# Side-chain changes in a nanobody against an actinomycete N-acetyltransferase

The target is an N-acetyltransferase from Actinomycetes.

Target sequence: MAVEVSDVPEAKRYEARVDGASGVAGLAQYIRTAELVAFVHTEVSPDYEGRGVGSALVRTALDEARAAGLGVLPTCPFFAGWIARHPEYRDLVYRSRSKVSD

Starting nanobody (VHH), numbered sequentially along the chain: QVQLQESGGGLVQAGGSLTLSCAVSGLISSIEIIGWFRQAPGKEREFVAAIVTSDGSTYYTDSVKGRFTISRDNAKNTVFLQMNSLKPEDTAVYYCAALTLTLSPETGGRRADIYWGQGTQVTVSS

This is the structural model for those sequences.
């Protein structure tokens, strides 16, 4: 079973497709600037759970961010959790902070 | 270095409208992306809408497209979320968030941070 992931800039997301399927098996929505990419939402179709779709989305998106020289802000929990388990990608990542000002 | 204060939340009936505001202060020139996330009870915080400050492009999660509009008043350093056709599933604490990029004096490189407001409760009754 092969999972193909592609960047779809007009939809502002990466899309994953699985052999023989006509539809999108998963997606990772992003916001991209000249300096960084924020991954804000990730979905994997229930029909394709357990087939490595989520991992393929994250790996491809992070590899492309590195190749483009972009820093990564993993605001969605799926990206954040995946990166925590794959320390070779931590060098791309900026830290998030909570701030409240009076 | 960025402070965010939300307002405008409240109780509204299904089908109604609310406008959320986020007052922004501090190092505003560092903000690359500003927008809204929300968190319903028992769920993870989810993206709602954002603006890229350099070109004004807007982003929306699918469940709010056509119903919510994000906008910005640069003169007042305020970001708005106009929420129309509200549904009970829109009930959540709404957080303003700013994603910043600055020069790091420790490394000489770029540093990105995310700043959050305290949140404002939106409750949509059926």
């Amino acid at each position: 079973m092969a999972v193909e992931v592609s960047d779809v800039p007009e939809a502002k997301r990466y899309e994953a497709r699985v052999d023989g399927a006509s539809g999108v098996a998963g997606l990772a929505q992003y916001i991209r600037t000249a300096e960084l990419v924020a991954f804000v939402h990730t979905e994997v179709s229930p029909d394709y759970e357990g087939r490595g779709v989520g991992s393929a989305l994250v790996r491809t998106a992070l590899d492309e961010a590195r190749a483009a020289g972009l820093g990564v802000l993993p605001t969605c929990p799926f990206f954040a959790g995946w990166i925590a388990r794959h320390p070779e990608y931590r060098d791309l990542v900026y830290r998030s902070r909570s701030k409240v000002s009076d | 270095q960025v402070q965010l204060q939300e307002s405008g939340g409240g109780l509204v009936q299904a089908g109604g409208s609310l406008t959320l505001s986020c007052a922004v202060s501090g190092l505003i020139s560092s903000i690359e992306i500003i927008g809204w996330f929300r968190q319903a009870p028992g769920k993870e915080r989810e993206f709602v809408a954002a603006i890229v400050t350099s070109d004004g492009s807007t982003y929306y999660t699918d469940s709010v497209k056509g119903r919510f509009t994000i906008s910005r008043d640069n003169a007042k350093n305020t970001v708005f979320l106009q929420m129309n056709s509200l549904k009970p599933e829109d009930t959540a604490v709404y957080y303003c968030a700013a994603l910043t990029l600055t020069l790091s004096p420790e490394t000489g490189g770029r540093r990105a941070d995310i700043y959050w407001g305290q949140g404002t409760q939106v409750t949509v009754s059926s």

All structures are computed rather than measured, as is every judgment of whether a change strengthens, weakens or maintains binding.

## Round 1: D113Q

D113Q, in CDR3, is predicted to leave binding about the same. The aspartate only grazes target R95 and R97, and glutamine finds no stable partner. The pose shifts, and binder L101 and Y115 lose contact with target Y94 and K99, while binder R111 leaves the like-charged target R97. These effects may offset one another. The starting design remains the parent sequence.

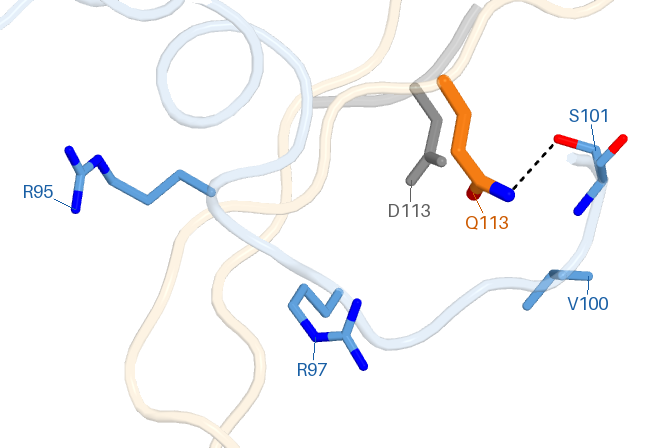
D113Q near target R95, R97, V100 and S101, with the old side chain in gray, the new one in orange and target residues in blue. Each close-up shows one of several predicted models, with close polar atoms joined by dashes; the discussion ignores those that don't recur across predictions.

## Round 2: L99N and R110I

Together, the CDR3 changes L99N and R110I are predicted to diminish binding and are dropped. In the parent sequence, L99 rests against target L73 and R110 forms a salt bridge with target E35. The variant cannot be placed reliably. Either a polar group at a hydrophobic contact or the missing charge could be responsible.

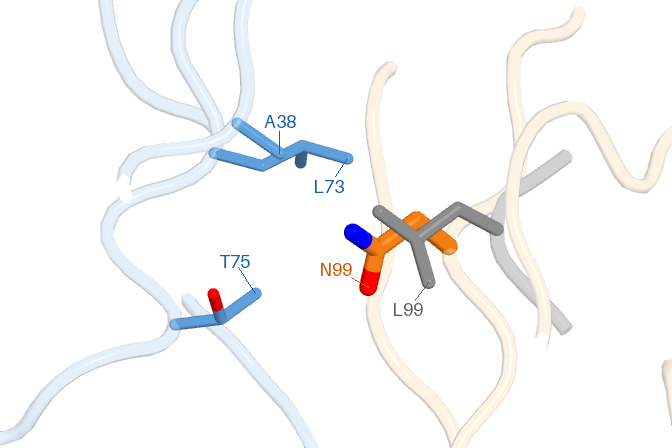
L99N with target A38, L73 and T75.

## Round 3: G109R

G109R, in CDR3, gives a predicted gain and enters the parent sequence. Neither glycine nor arginine holds a steady contact with the target. Nearby, however, binder R110 gains a hydrogen bond and packing with target Y94, and binder I114 reaches target L73. Replacing a flexible glycine may help the loop settle.

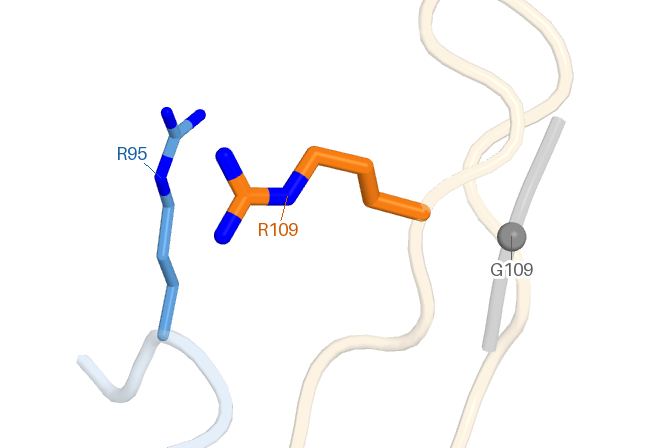
G109R beside target R95.

## Round 4: I33L and A112S

With I33L in CDR1 and A112S in CDR3, the nanobody is far less likely to bind, by the model. I33 normally lies against target I31 and T33, and A112 against target Y94. No dependable pose emerges for the variant, so the altered branching at 33 and the added hydroxyl at 112 both remain suspect. Neither is kept.

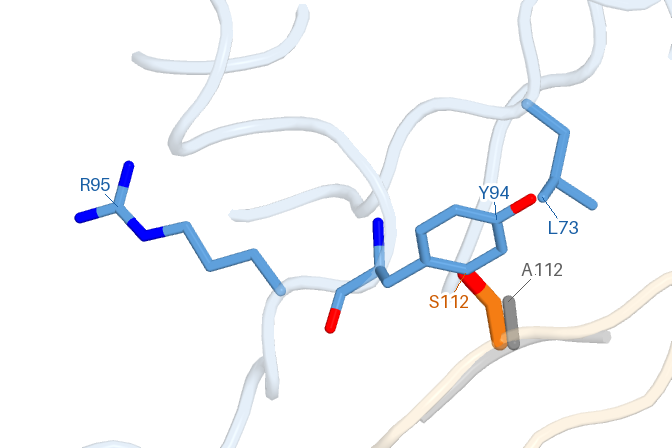
A112S with target L73, Y94 and R95.

## Round 5: V52A

The calculation disfavors V52A, in CDR2. Valine sits against target T33, which the shorter alanine scarcely reaches. The contacts of binder R110 with target Y94 and binder I114 with target L73 also disappear, suggesting that this small hydrophobic contact helps seat the whole nanobody. Valine stays.

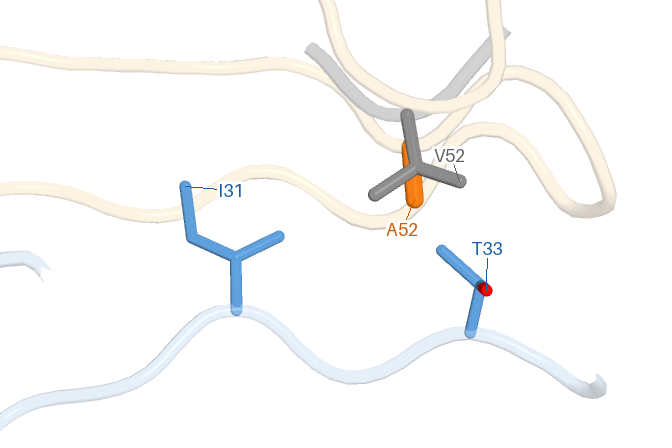
V52A with target I31 and T33.

## Round 6: R109Y

R109Y brings a predicted loss, so the parent sequence keeps arginine. Arginine has no lasting partner on the target, and tyrosine merely brushes target R95. The contacts do not explain the result.

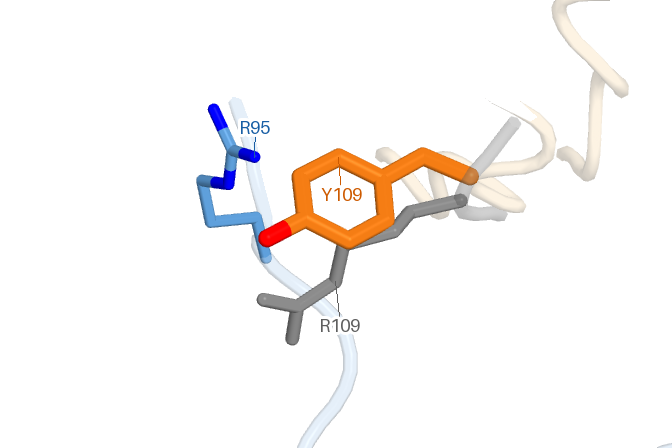
R109Y beside target R95.

## Round 7: Y59W and R109P

Combining Y59W in CDR2 with R109P is predicted to diminish binding, and both are discarded. Tryptophan keeps tyrosine's contacts with target K12, Y30 and I31, while proline, like arginine, stays clear of the target. Binder E44 reaches target P77, but binder E32 approaches the like-charged target E35. Binder Y60 loses its backbone hydrogen bond to target Q29, and the hold on target Y94 loosens. The larger ring or the stiffer loop could be the cause.

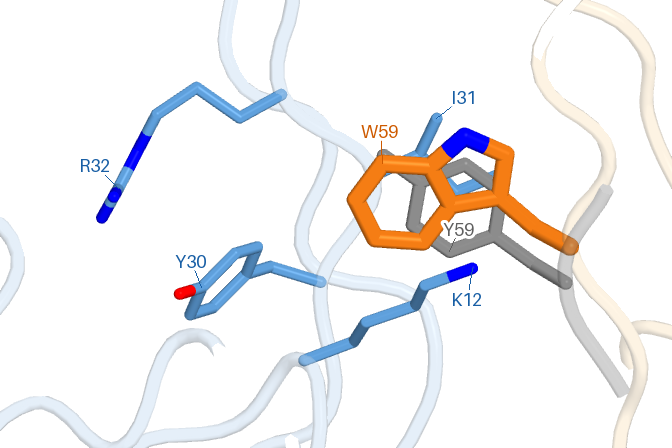
Y59W with target K12, Y30, I31 and R32.

## Round 8: D113L

The calculation is essentially indifferent to D113L, which is not retained. Position 113 trades glancing contacts with target S96, R97 and S98 for an equally faint one with target L73. Binder R111 gains contact with target Y94, while binder L101 and A112 lose theirs and R110 loses its hydrogen bond there. As with glutamine, position 113 appears peripheral.

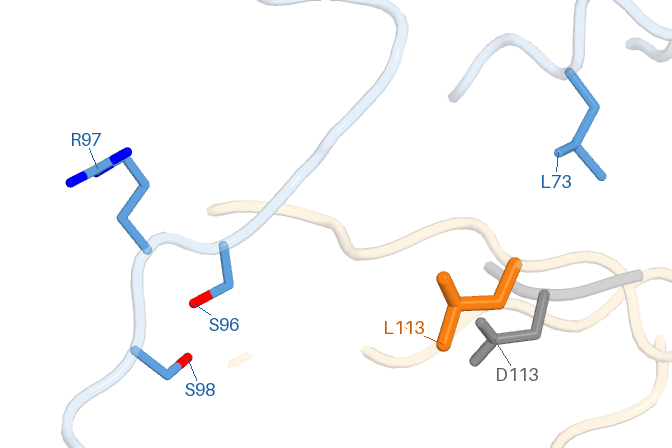
D113L with target L73, S96, R97 and S98.

## Round 9: Y59I and D113S

Y59I with D113S makes binding less likely, by the model. Isoleucine still meets target K12 and I31 but misses Y30, and serine only skims target L73. The pose moves, breaking binder T58's backbone hydrogen bond to target K12 and contacts with target Y94. Since position 113 has tolerated other changes, losing the aromatic ring is the likelier cause. The parent sequence stands.

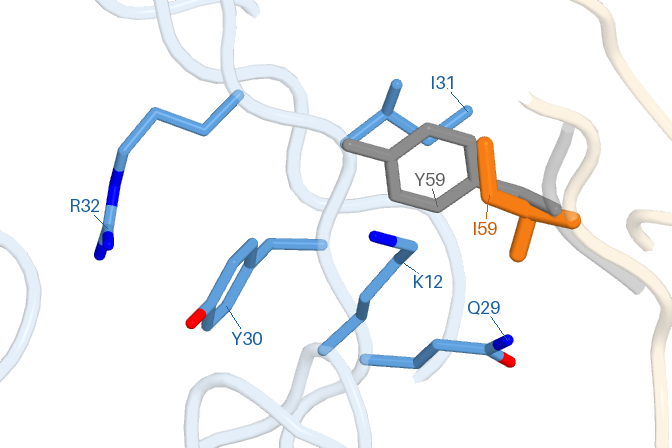
Y59I with target K12, Q29, Y30, I31 and R32.

## Round 10: L101I and R109S

Predicted binding holds level with the CDR3 changes L101I and R109S, and neither is adopted. Position 101 keeps its contact with target Y94 and exchanges target E35 for L36, which binder L99 also reaches. Binder R110 loses its hydrogen bond to Y94. Serine, like arginine, makes no stable contact, so a positive charge at 109 seems dispensable, at least alongside I101.

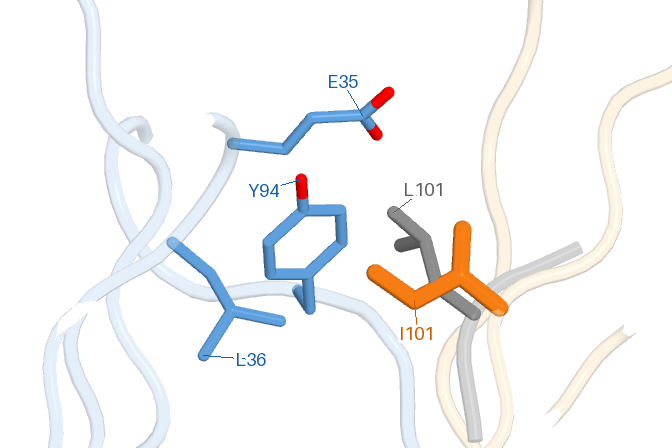
L101I with target E35, L36 and Y94.

## Round 11: A112Y and I114T

The CDR3 pair A112Y and I114T is disfavored by the calculation and set aside. Tyrosine keeps alanine's contact with target Y94, adds G71 and hydrogen-bonds backbone to backbone with R95. Position 114 gives up target L73 for backbone bonds with R95 and R97. Despite further gains at target L36, T75 and P77, binder T58, Y59 and Y60 lose their respective contacts with target K12, Y30 and Q29. The CDR3 gains appear to come at the expense of the CDR2 side.

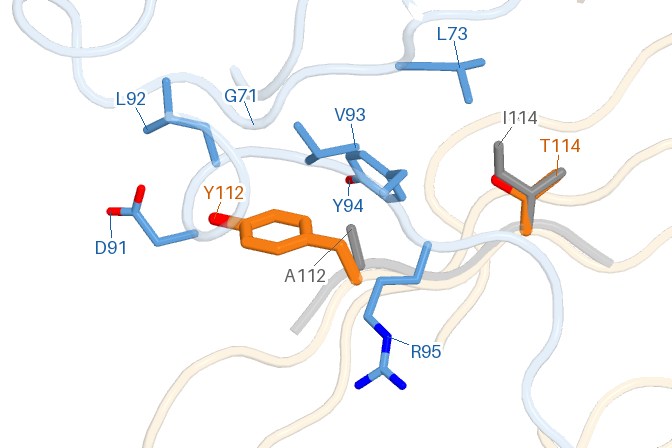
A112Y and I114T with target G71, L73 and D91 through R95, with the old binder laid onto the new pose.

## Round 12: A50W

A50W, in CDR2, produces a large predicted loss. Alanine lies just within reach of target I31, whereas the tryptophan variant has no trustworthy pose. The bulky ring probably cannot fit where binder F47 and Y59 already meet I31. Alanine is retained.

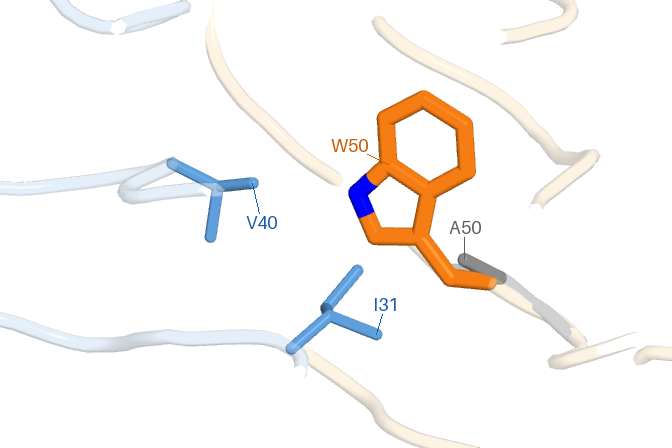
A50W with target I31 and V40, with the variant laid onto the earlier design's pose.

## Round 13: S57D and R111V

S57D in CDR2 and R111V in CDR3 are together predicted to boost binding, and both join the parent sequence. Where serine had no steady partner, aspartate forms a salt bridge with target K12. Valine removes a positive charge near target R97 and nestles against S96 and R97. Binder D113 also meets R97, though binder I114 leaves target L73. Both changes improve the charge match, and their shares cannot be separated.

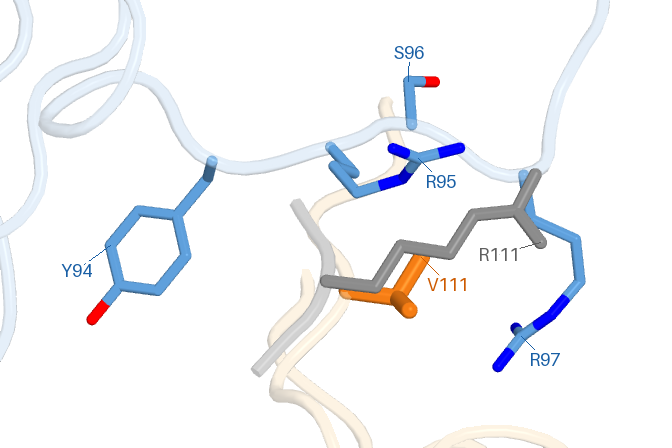
R111V with target Y94, R95, S96 and R97.

## Round 14: R110I

R110I alone makes no appreciable difference to predicted binding, and arginine stays. Isoleucine keeps the contact with target Y94 but gives up the salt bridge to target E35. Binder E32's hydrogen bond to target T33 and binder D113's salt bridge to target R97 also lapse. This tolerance points to L99N as the problem in round 2, although the parent sequence has since changed.

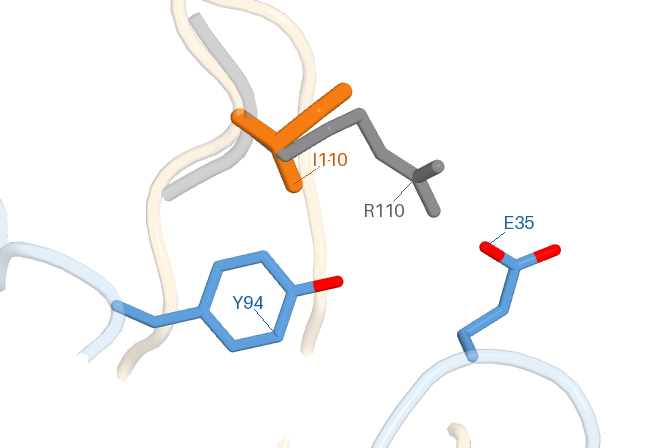
R110I with target E35 and Y94.

## Round 15: Y59W

On its own, Y59W is predicted to diminish binding sharply and is rejected. Tryptophan still covers target K12, Y30 and I31 but lacks tyrosine's hydrogen bond to the backbone of target R32. Binder V111 also loses target S96, and binder A112 loses its backbone bond with target R95. Tyrosine's ring size and hydroxyl both seem to suit this site, consistent with rounds 7 and 9.

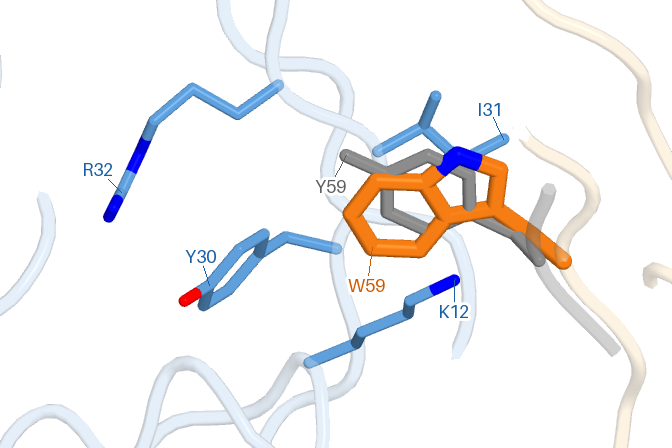
Y59W with target K12, Y30, I31 and R32.

## Round 16: L99M

The calculation favors L99M, which is carried forward. Methionine keeps leucine's contact with target L73 and extends to A38. Binder R109 moves away from the like-charged target R95, while binder A112 loses its backbone bond to that residue. A longer, flexible side chain probably fills this hydrophobic patch better, and the polar asparagine of round 2 would suit it poorly.

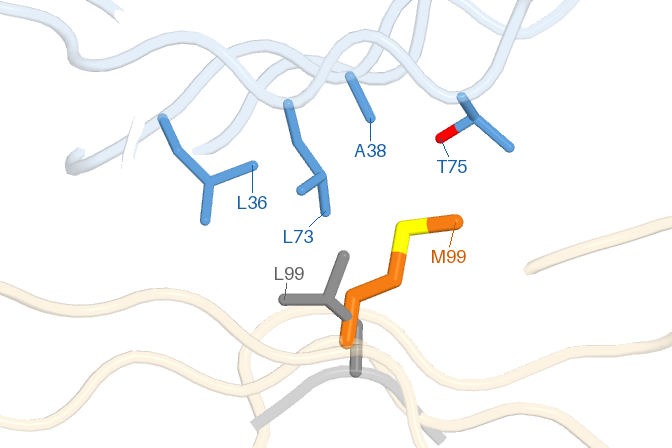
L99M with target L36, A38, L73 and T75.

## Round 17: E32K and A112M

With E32K in CDR1 and A112M, the nanobody is more likely to bind, by the model, and both enter the parent sequence. Lysine keeps the contact with target L36 and replaces glutamate's hydrogen bond to target T33 with a salt bridge to E35. Where alanine met only target Y94, methionine spans L36, G71, L73, V93 and Y94 and bonds backbone to backbone with Y94.

Binder I33 gains target L36, binder L101 loses Y94, and binder R110 swaps its E35 salt bridge for a hydrogen bond to that residue's backbone. Charge pairing and fuller hydrophobic packing may both contribute.

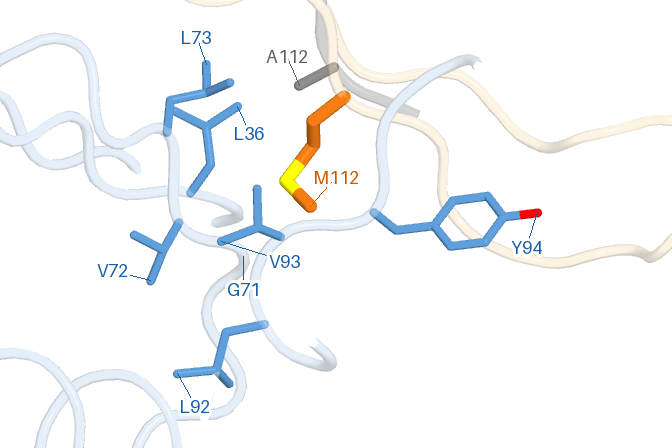
A112M with target L36, G71, V72, L73, L92, V93 and Y94.

## Round 18: R110K

R110K leaves predicted binding roughly unchanged. Lysine makes the same hydrogen bonds as arginine to the backbone of target E35 and G69, so either long, basic side chain appears to serve. The parent sequence keeps arginine.

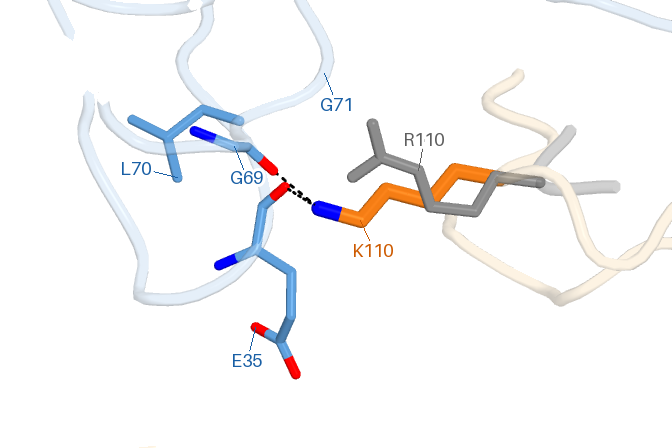
R110K with target E35, G69, L70 and G71.

## The final design and what the predictions favor

The best design overall comes from round 17 and carries E32K, S57D, L99M, G109R, R111V and A112M. It is predicted to bind far better than the starting nanobody, and its interface is modelled with confidence.

Final sequence: QVQLQESGGGLVQAGGSLTLSCAVSGLISSIKIIGWFRQAPGKEREFVAAIVTSDGDTYYTDSVKGRFTISRDNAKNTVFLQMNSLKPEDTAVYYCAAMTLTLSPETGRRVMDIYWGQGTQVTVSS

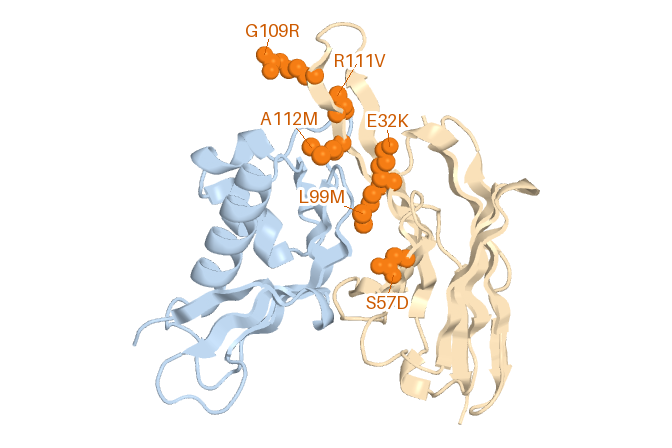
The final complex, with the target in pale blue, the binder in pale orange and side chains that differ from the start as orange spheres.

The predictions favor a close fit along target Q29 to T33. Binder I33, F47 and V52 supply hydrophobic contacts, and position 50 does better small. Tyrosine is preferred at 59, where it offers both a ring and a hydrogen bond, flanked by backbone bonds from binder T58 and Y60 to target K12 and Q29.

On the patch formed by target L36, A38, L73, V93 and Y94, the favored design places flexible, hydrophobic methionines at 99 and 112. Its charges complement the target, with an acid at 57 for target K12, a base at 32 for target E35 and neutral valine at 111 near target R97. Of these, only M99 was tested alone. Binder positions 110 and 113 are comparatively tolerant, and arginine at 109 is preferred to glycine or tyrosine, apparently for indirect reasons.

The predictions advise against tryptophan at 50 or 59 and against shortening V52. Less certainly, they disfavor polar residues at 99 or 112, and extra CDR3 contacts that cost the nanobody its hold on target K12, Q29 and Y30.